# Fitting a minibinder to a single-stranded DNA-binding protein

How can a small protein cover greasy side chains while accommodating the charged and polar groups among them? That is the problem at this site, formed by strands and loops of a single-stranded DNA-binding protein from Gammaproteobacteria.

Target: MASRGINKVILVGNLGQDPEVRYMPNSNAVTTLSIATSESWRDKQTGEMKEQTEWHRVVLFGKLAEVASEYLRKGSQVYIEGQLRTRKWQDQHGQDRYSTEVVVNVNGSMQMLGSRQHSGSPSSDRKA

Starting binder: GYTYEEVEDAVLDVLIQLAEKGELSEELVLNYVLAYFFYYNPDEREYYRLERMAKKIMKEILQ

In silico complex, binder last:
């Protein structure tokens, strides 16, 4: 009945492609994002800089789905609060597969980040 | 398709969350529940079936 534990994901990352938008029969949007997060470190054995990128599928409902579909583009940086949801499905060979997504539902958050906000740009203004 | 129990669980989950935010309304509960199911099964006939089921569940929970 009551929820137990904490299921919270926080991501700050960049879209790898434009948002995918679908509309329900009642015309409300459902929006999916593909978000990259990256880590880099120095490989102690080779001295080379290494980078690893993780891709997260994020689905948004409600008002945030509309905002995302209207304002986000490939490369946009976003802050996401959501929860993990794993669904089970079977592939064409009958084997169980699991897909884990970050769901931004009622208690989730999305905030656009980037140069649209006041940056420390030397010219004080971007081209308007 | 989704079972009555799956729809009931979704309705309750969304209802509780919206209530905790002070934003509870039947319309919002239905929209969030149906968006979730439609995302995973974008079938219009199933959408309307689930809508009827969710409305029935809402009436039973709230009244």
């Amino acid at each position: 009945m009551a929820s137990r534990g904490i299921n919270k994901v926080i991501l700050v990352g960049n879209l790898g492609q434009d948002p995918e938008v679908r509309y329900m029969p009642n015309s409300n949007a459902v929006t999916t994002l593909s978000i990259a997060t990256s880590e880099s470190w120095r490989d102690k054995q080779t001295g080379e800089m290494k980078e690893q990128t993780e891709w997260h599928r994020v689905v948004l409902f409600g008002k945030l789905a509309e905002v995302a579909s209207e304002y986000l583009r490939k490369g946009s940086q976003v802050y996401i609060e959501g929860q993990l949801r794993t669904r089970k499905w079977q592939d064409q060979h009958g084997q169980d597969r699991y897909s884990t997504e970050v769901v931004v539902n009622v208690n989730g958050s999305m905030q656009m980040l980037g140069s649209r906000q006041h940056s420390g740009s030397p010219s004080s203004d971007r081209k308007a | 398709g989704y079972t009555y129990e799956e729809v009931e669980d979704a309705v309750l989950d969304v209802l509780i969350q919206l209530a905790e935010k002070g934003e509870l309304s039947e319309e919002l509960v239905l929209n969030y529940v149906l968006a979730y199911f439609f995302y995973y099964n974008p079938d219009e006939r199933e959408y309307y079936r689930l809508e009827r089921m969710a409305k029935k569940i809402m009436k039973e929970i709230l009244q």

The binder has three helices. The first meets the target's Val106 and Asn107, the second covers its Met24 and Phe61, and the third reaches its Pro25. Every structure and outcome here is computed, and none has been measured in a laboratory.

All mutations are in the binder. Each mutant is compared with the parent, the best design so far, and is discarded unless it becomes the new parent.

## Tyrosine 36 to phenylalanine, tyrosine 40 to glutamine

What are these mutations likely to do to binding?

Result: Likely diminish it greatly. The parent's Tyr36 and Tyr40 hydrogen-bond to the target's Arg85 and Glu101, respectively. Losing both hydroxyls may matter, but the mutant's position is too uncertain to tell.

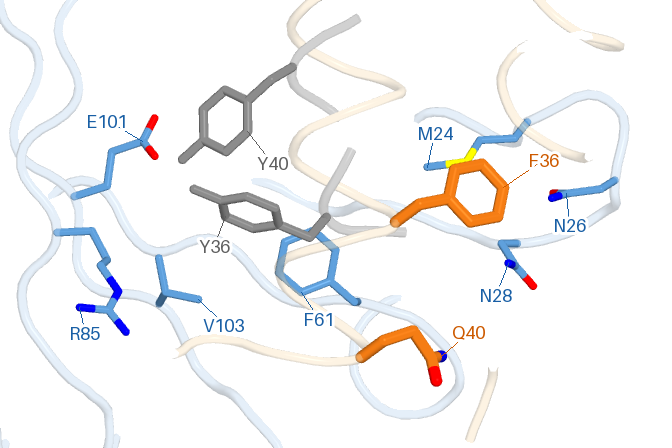
Tyrosine 36 to phenylalanine and tyrosine 40 to glutamine, with old side chains gray, new ones orange and target residues, including Phe61, Arg85 and Glu101, blue. Dashes in these pictures mark polar contacts in a single prediction; the discussion ignores those that don't recur across predictions.

## Alanine 10 to glutamate, isoleucine 16 to glutamate, glutamate 44 to isoleucine

Which way does affinity move?

Result: Sharply downward, by prediction. Of these residues, only Glu44 steadily touches the target, at Pro25. The mutant cannot be placed reliably, leaving the cause unclear.

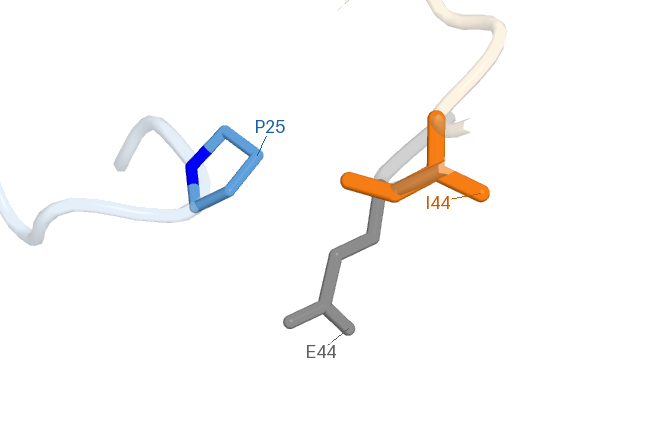
Glutamate 44 to isoleucine, with target Pro25.

## Alanine 35 to valine, glutamate 44 to tryptophan

Is the binder improved?

Result: It appears not; predicted binding worsens greatly, with no dependable arrangement. The binder's Ala35 nestles against target Met24 and Phe61, where branched valine may not fit. Tryptophan could also crowd target Pro25.

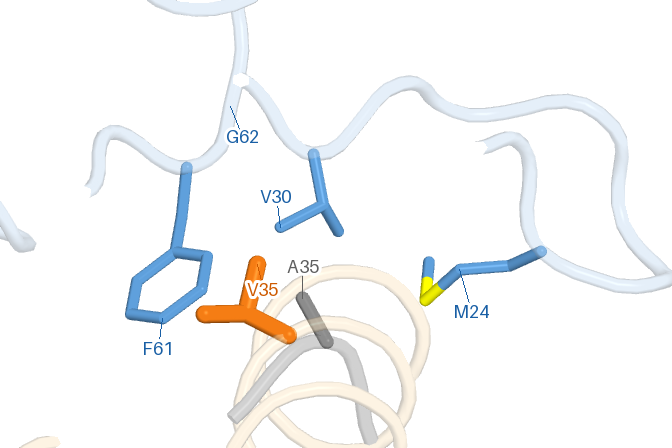
Alanine 35 to valine, overlaid on the parent's pose, with target Met24 and Phe61.

## Isoleucine 16 to glutamate, tyrosine 36 to phenylalanine, tyrosine 40 to glutamine

Where does this mutant land relative to the parent?

Result: Far above it in predicted binding, and it becomes the parent. Phe36 keeps the ring against target Phe61 and Arg85, without the hydrogen bond. Gln40 only grazes target Arg87 and gives up the bond to Glu101, while the binder's Tyr39 trades target Val30 for Arg87.

Only Glu16 separates this from the first mutant, so it makes the difference in this combination, although it did not rescue the second. Neither isoleucine nor glutamate here steadily touches the target, so contacts do not explain the gain.

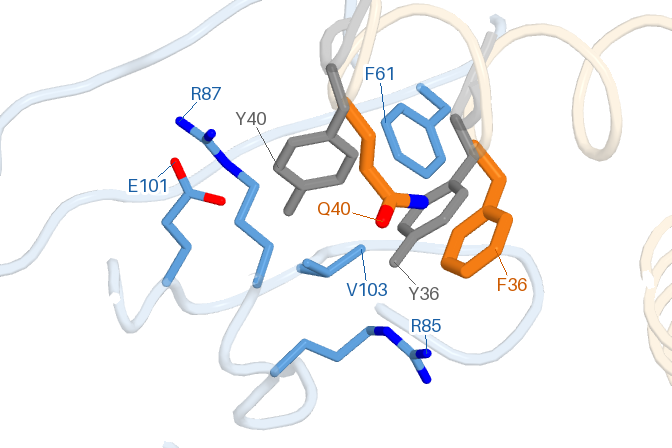
Tyrosine 36 to phenylalanine and tyrosine 40 to glutamine, with target Phe61, Arg85, Arg87 and Glu101.

## Asparagine 31 to glutamate, phenylalanine 38 to tyrosine, glutamine 40 to tyrosine

What is the likely effect on binding?

Result: Likely a steep decline, with the docking left uncertain. The parent's Asn31 hydrogen-bonds to target Asn28, and its Phe38 lies along target Tyr23, Met24 and Pro25. A longer acid or an added hydroxyl might disturb these fits; Tyr40 simply restores the starting residue.

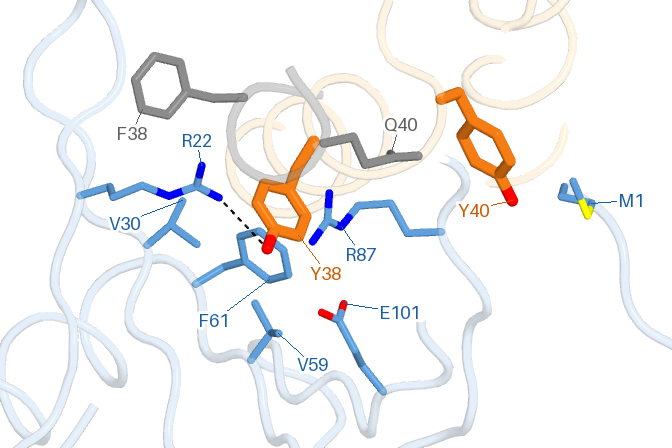
Phenylalanine 38 to tyrosine and glutamine 40 to tyrosine, with target Arg22, Phe61, Arg87 and Glu101.

## Alanine 10 to glutamate, glutamate 44 to isoleucine

In which direction does predicted affinity go?

Result: Far downward. This pair again appears in a mutant with no reliable placement. Ala10 has no steady target contact and Glu44 now only brushes target Pro25, so lost contacts explain little.

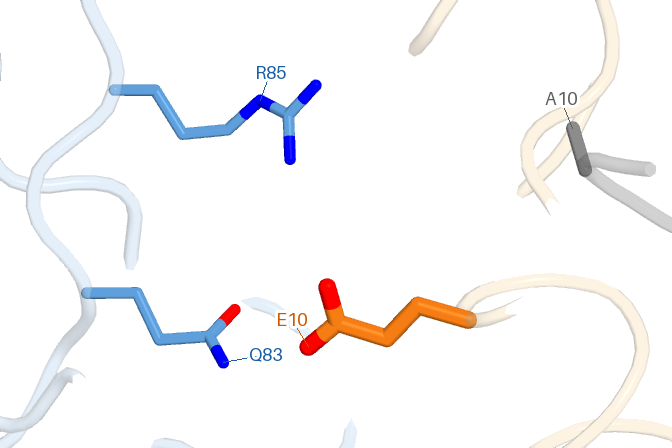
Alanine 10 to glutamate, overlaid on the parent's pose, with target Gln83 and Arg85.

## Asparagine 31 to glycine, phenylalanine 36 to asparagine, tyrosine 48 to aspartate

Does this make a better binder?

Result: It appears not; modelled binding worsens, though the binder still docks. Gly31 loses the hydrogen bond to target Asn28, and Asp48 loses the tyrosine's contact with target Pro25. Asn36 still touches target Phe61 and hydrogen-bonds to Arg85 and Asn105. The new bonds apparently cannot offset the combined losses.

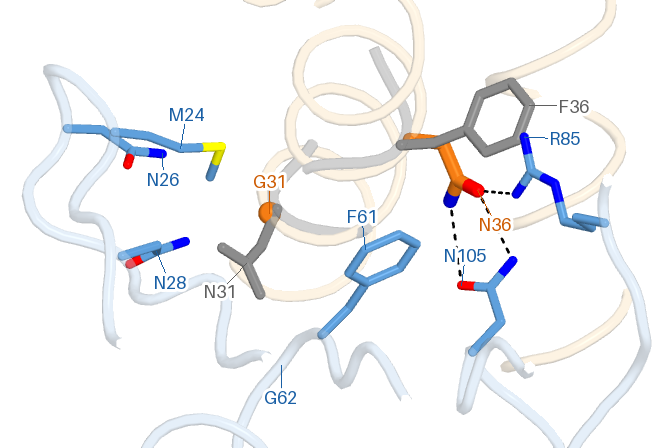
Phenylalanine 36 to asparagine and asparagine 31 to glycine, with target Asn28, Phe61, Arg85 and Asn105.

## Alanine 10 to glutamate, lysine 56 to glutamate

How does this mutant compare with the parent?

Result: It is predicted to fall far below, without settling on the target. Neither original residue makes steady target contact. Glu10 recurs in poor mutants, perhaps upsetting the binder's fold or charge balance, but is never tested alone.

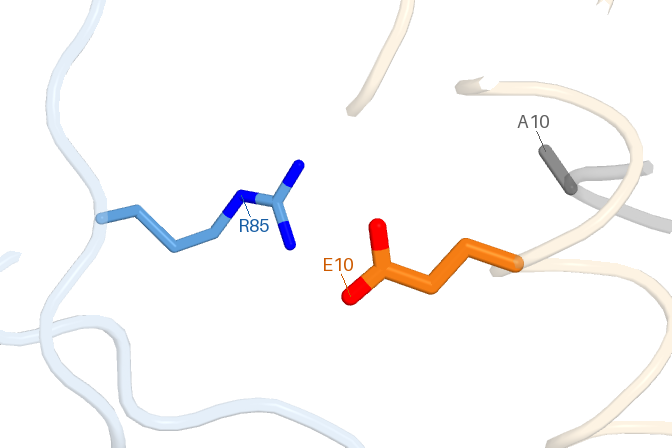
Alanine 10 to glutamate, overlaid on the parent's pose, with target Arg85.

## Glutamine 17 to glutamate, asparagine 31 to aspartate

What will these mutations probably do to binding?

Result: Probably weaken it severely; no trustworthy complex emerges. The parent's Gln17 and Asn31 hydrogen-bond to target Asn107 and Asn28, respectively. Acids keep the shape of these amides but cannot donate hydrogen bonds, and their charge is costly to bury, which may explain the drop.

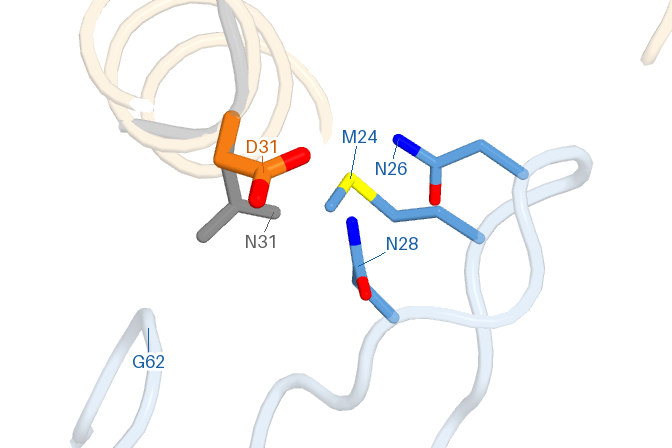
Asparagine 31 to aspartate, overlaid on the parent's pose, with target Asn26 and Asn28.

## Lysine 21 to arginine, tyrosine 47 to histidine, tyrosine 48 to phenylalanine

Which way is affinity expected to shift?

Result: Steeply downward, and the placement becomes doubtful. The parent's Lys21 hydrogen-bonds to the backbone of target Val106. Both tyrosines rest on target Pro25, and Tyr47 also bonds to Asn26. Even similar side chains may miss such precise geometry.

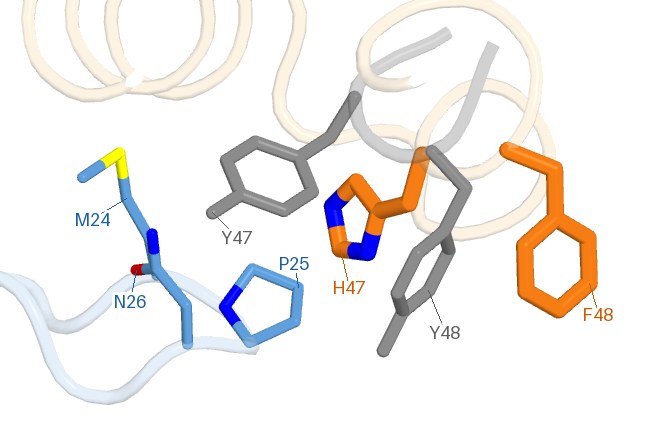
Tyrosine 47 to histidine and tyrosine 48 to phenylalanine, with target Met24, Pro25 and Asn26.

## Lysine 21 to valine, phenylalanine 36 to tyrosine, tyrosine 39 to lysine

Is this an improvement?

Result: Apparently not; computed binding is far worse, with no clear docking. Valine cannot make Lys21's side-chain hydrogen bond. The parent's Tyr39 covers target Val59, Phe61 and Arg87, a partly greasy, partly positive surface that probably suits lysine poorly.

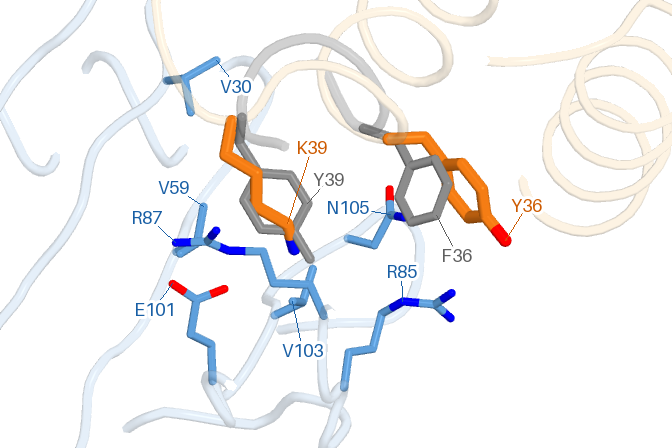
Tyrosine 39 to lysine and phenylalanine 36 to tyrosine, overlaid on the parent's pose, with target Val59, Arg85 and Arg87.

## Alanine 35 to leucine, phenylalanine 38 to leucine

Where does this pair leave the design?

Result: Far below the parent in the prediction, and without a definite position. Both original residues touch target Met24. Leucine may be too large at 35, or a poor substitute for the flat ring at 38.

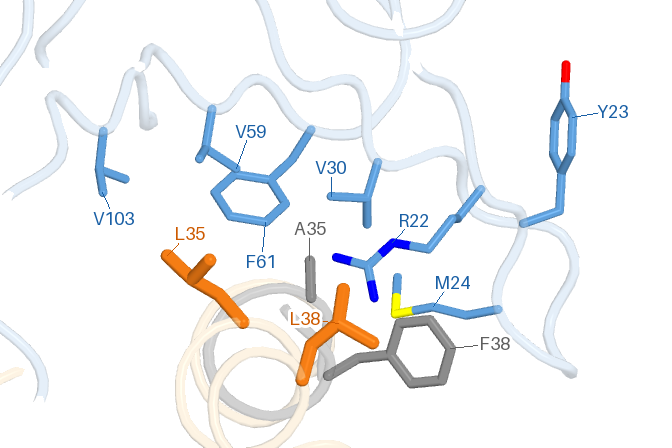
Phenylalanine 38 to leucine and alanine 35 to leucine, with target Tyr23, Met24 and Phe61.

## Alanine 35 to methionine, phenylalanine 36 to tyrosine

How is binding likely to respond?

Result: Likely with a large drop, as the complex becomes uncertain. Both binder positions face target Phe61. The starting design docks with Tyr36, whereas every enlargement of Ala35 has accompanied a loss, so crowding is plausible but unproven.

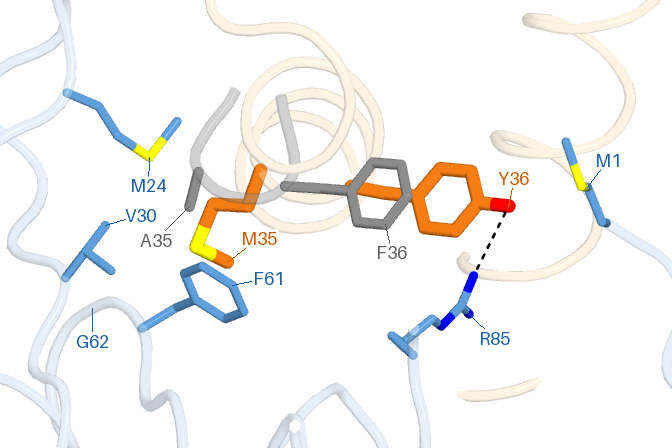
Alanine 35 to methionine and phenylalanine 36 to tyrosine, with target Met24, Phe61 and Arg85.

## Tyrosine 32 to alanine, leucine 34 to methionine, glutamate 44 to aspartate

Where does predicted affinity head?

Result: Sharply downward, with no convincing fit. The parent's Tyr32 spans target Phe61, Gly62, Asn105 and Val106, a surface alanine cannot cover. Leu34 and Glu44 only skim the target, making the missing ring a reasonable suspect.

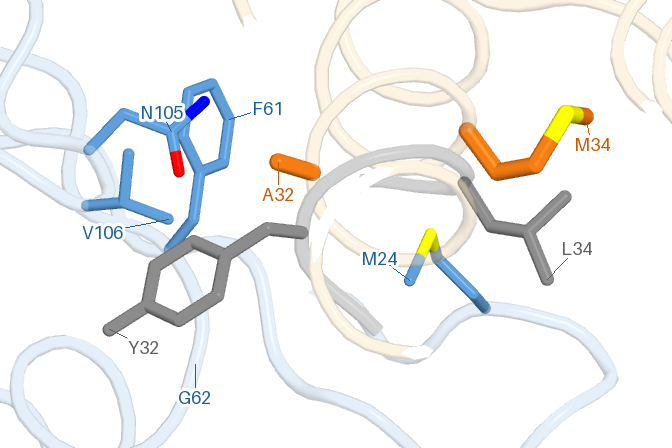
Tyrosine 32 to alanine and leucine 34 to methionine, with target Met24, Phe61, Asn105 and Val106.

## Glutamate 8 to arginine, leucine 50 to valine

Is the binder better for these mutations?

Result: It appears so; predicted binding improves, and this mutant becomes the parent. Neither position steadily touches the target before or after, and the binder's Tyr39 loses contact with target Arg87. Contacts do not explain the gain, which may reflect the binder's own charge or packing.

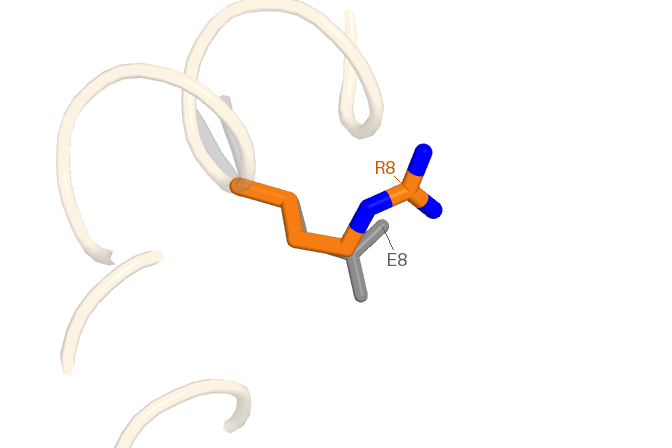
Glutamate 8 to arginine, with no target residue close enough to draw.

## Leucine 34 to alanine, tyrosine 39 to tryptophan, tyrosine 47 to histidine

Where does this mutant stand against the parent?

Result: Far below it in modelled binding. The binder shifts, and none of the new residues steadily touches the target. Tyr39's contacts with target Val59, Phe61 and Val103 vanish, as do Tyr47's around target Pro25. Tryptophan may be too bulky, or histidine too short.

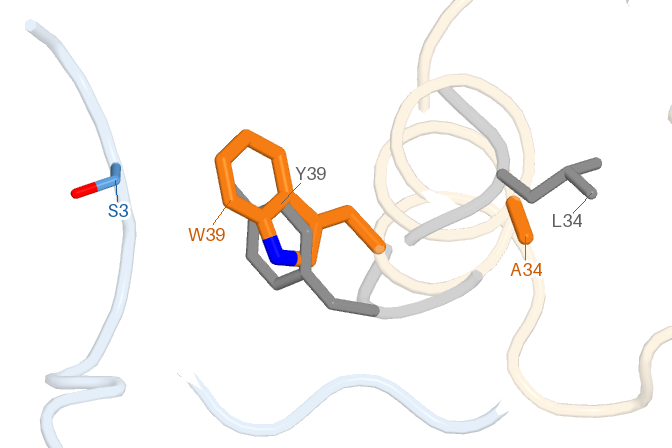
Tyrosine 39 to tryptophan and leucine 34 to alanine, with the parent overlaid on the new pose and target Ser3.

## Tyrosine 32 to phenylalanine, tyrosine 39 to glycine

What are these mutations expected to do to binding?

Result: Likely diminish it greatly, leaving the docking unresolved. Phenylalanine retains a ring at 32, but glycine removes the one covering target Val59, Phe61 and Val103 and can destabilize a helix. Position 39 is the likelier cause.

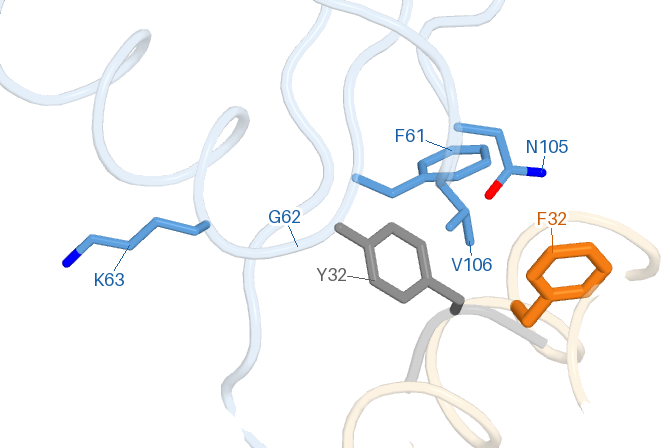
Tyrosine 32 to phenylalanine, overlaid on the parent's pose, with target Phe61, Gly62, Asn105 and Val106.

## What this target wants

The best design carries Arg8, Glu16, Phe36, Gln40 and Val50. It is predicted to bind far better than the start, with a confidently modelled interface.

Final binder: GYTYEEVRDAVLDVLEQLAEKGELSEELVLNYVLAFFFYQNPDEREYYRVERMAKKIMKEILQ

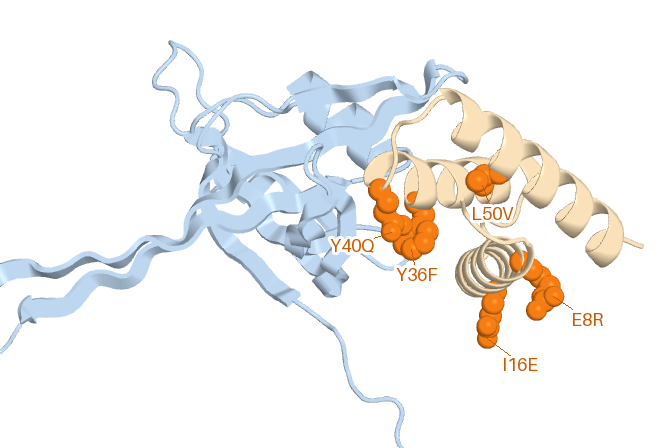
The final complex, with the target pale blue, the binder pale orange and side chains that differ from the start as orange spheres.

The predictions favor a second helix that surrounds target Phe61 with the aromatic rings of Tyr32, Phe36 and Tyr39, with small Ala35 among them. The binder's Phe38, Tyr47 and Tyr48 add rings around target Pro25. At the edges, neutral amides at binder positions 17 and 31 pair with target Asn107 and Asn28, while the binder's Leu18 and Lys21 meet target Val106.

They disfavor enlarging Ala35, stripping away these rings, turning those amides into acids and placing glutamate at 10, though each warning comes from combined mutations. More hydrogen bonds need not help, and positions away from the interface, such as 8, 16 and 50, deserve attention too.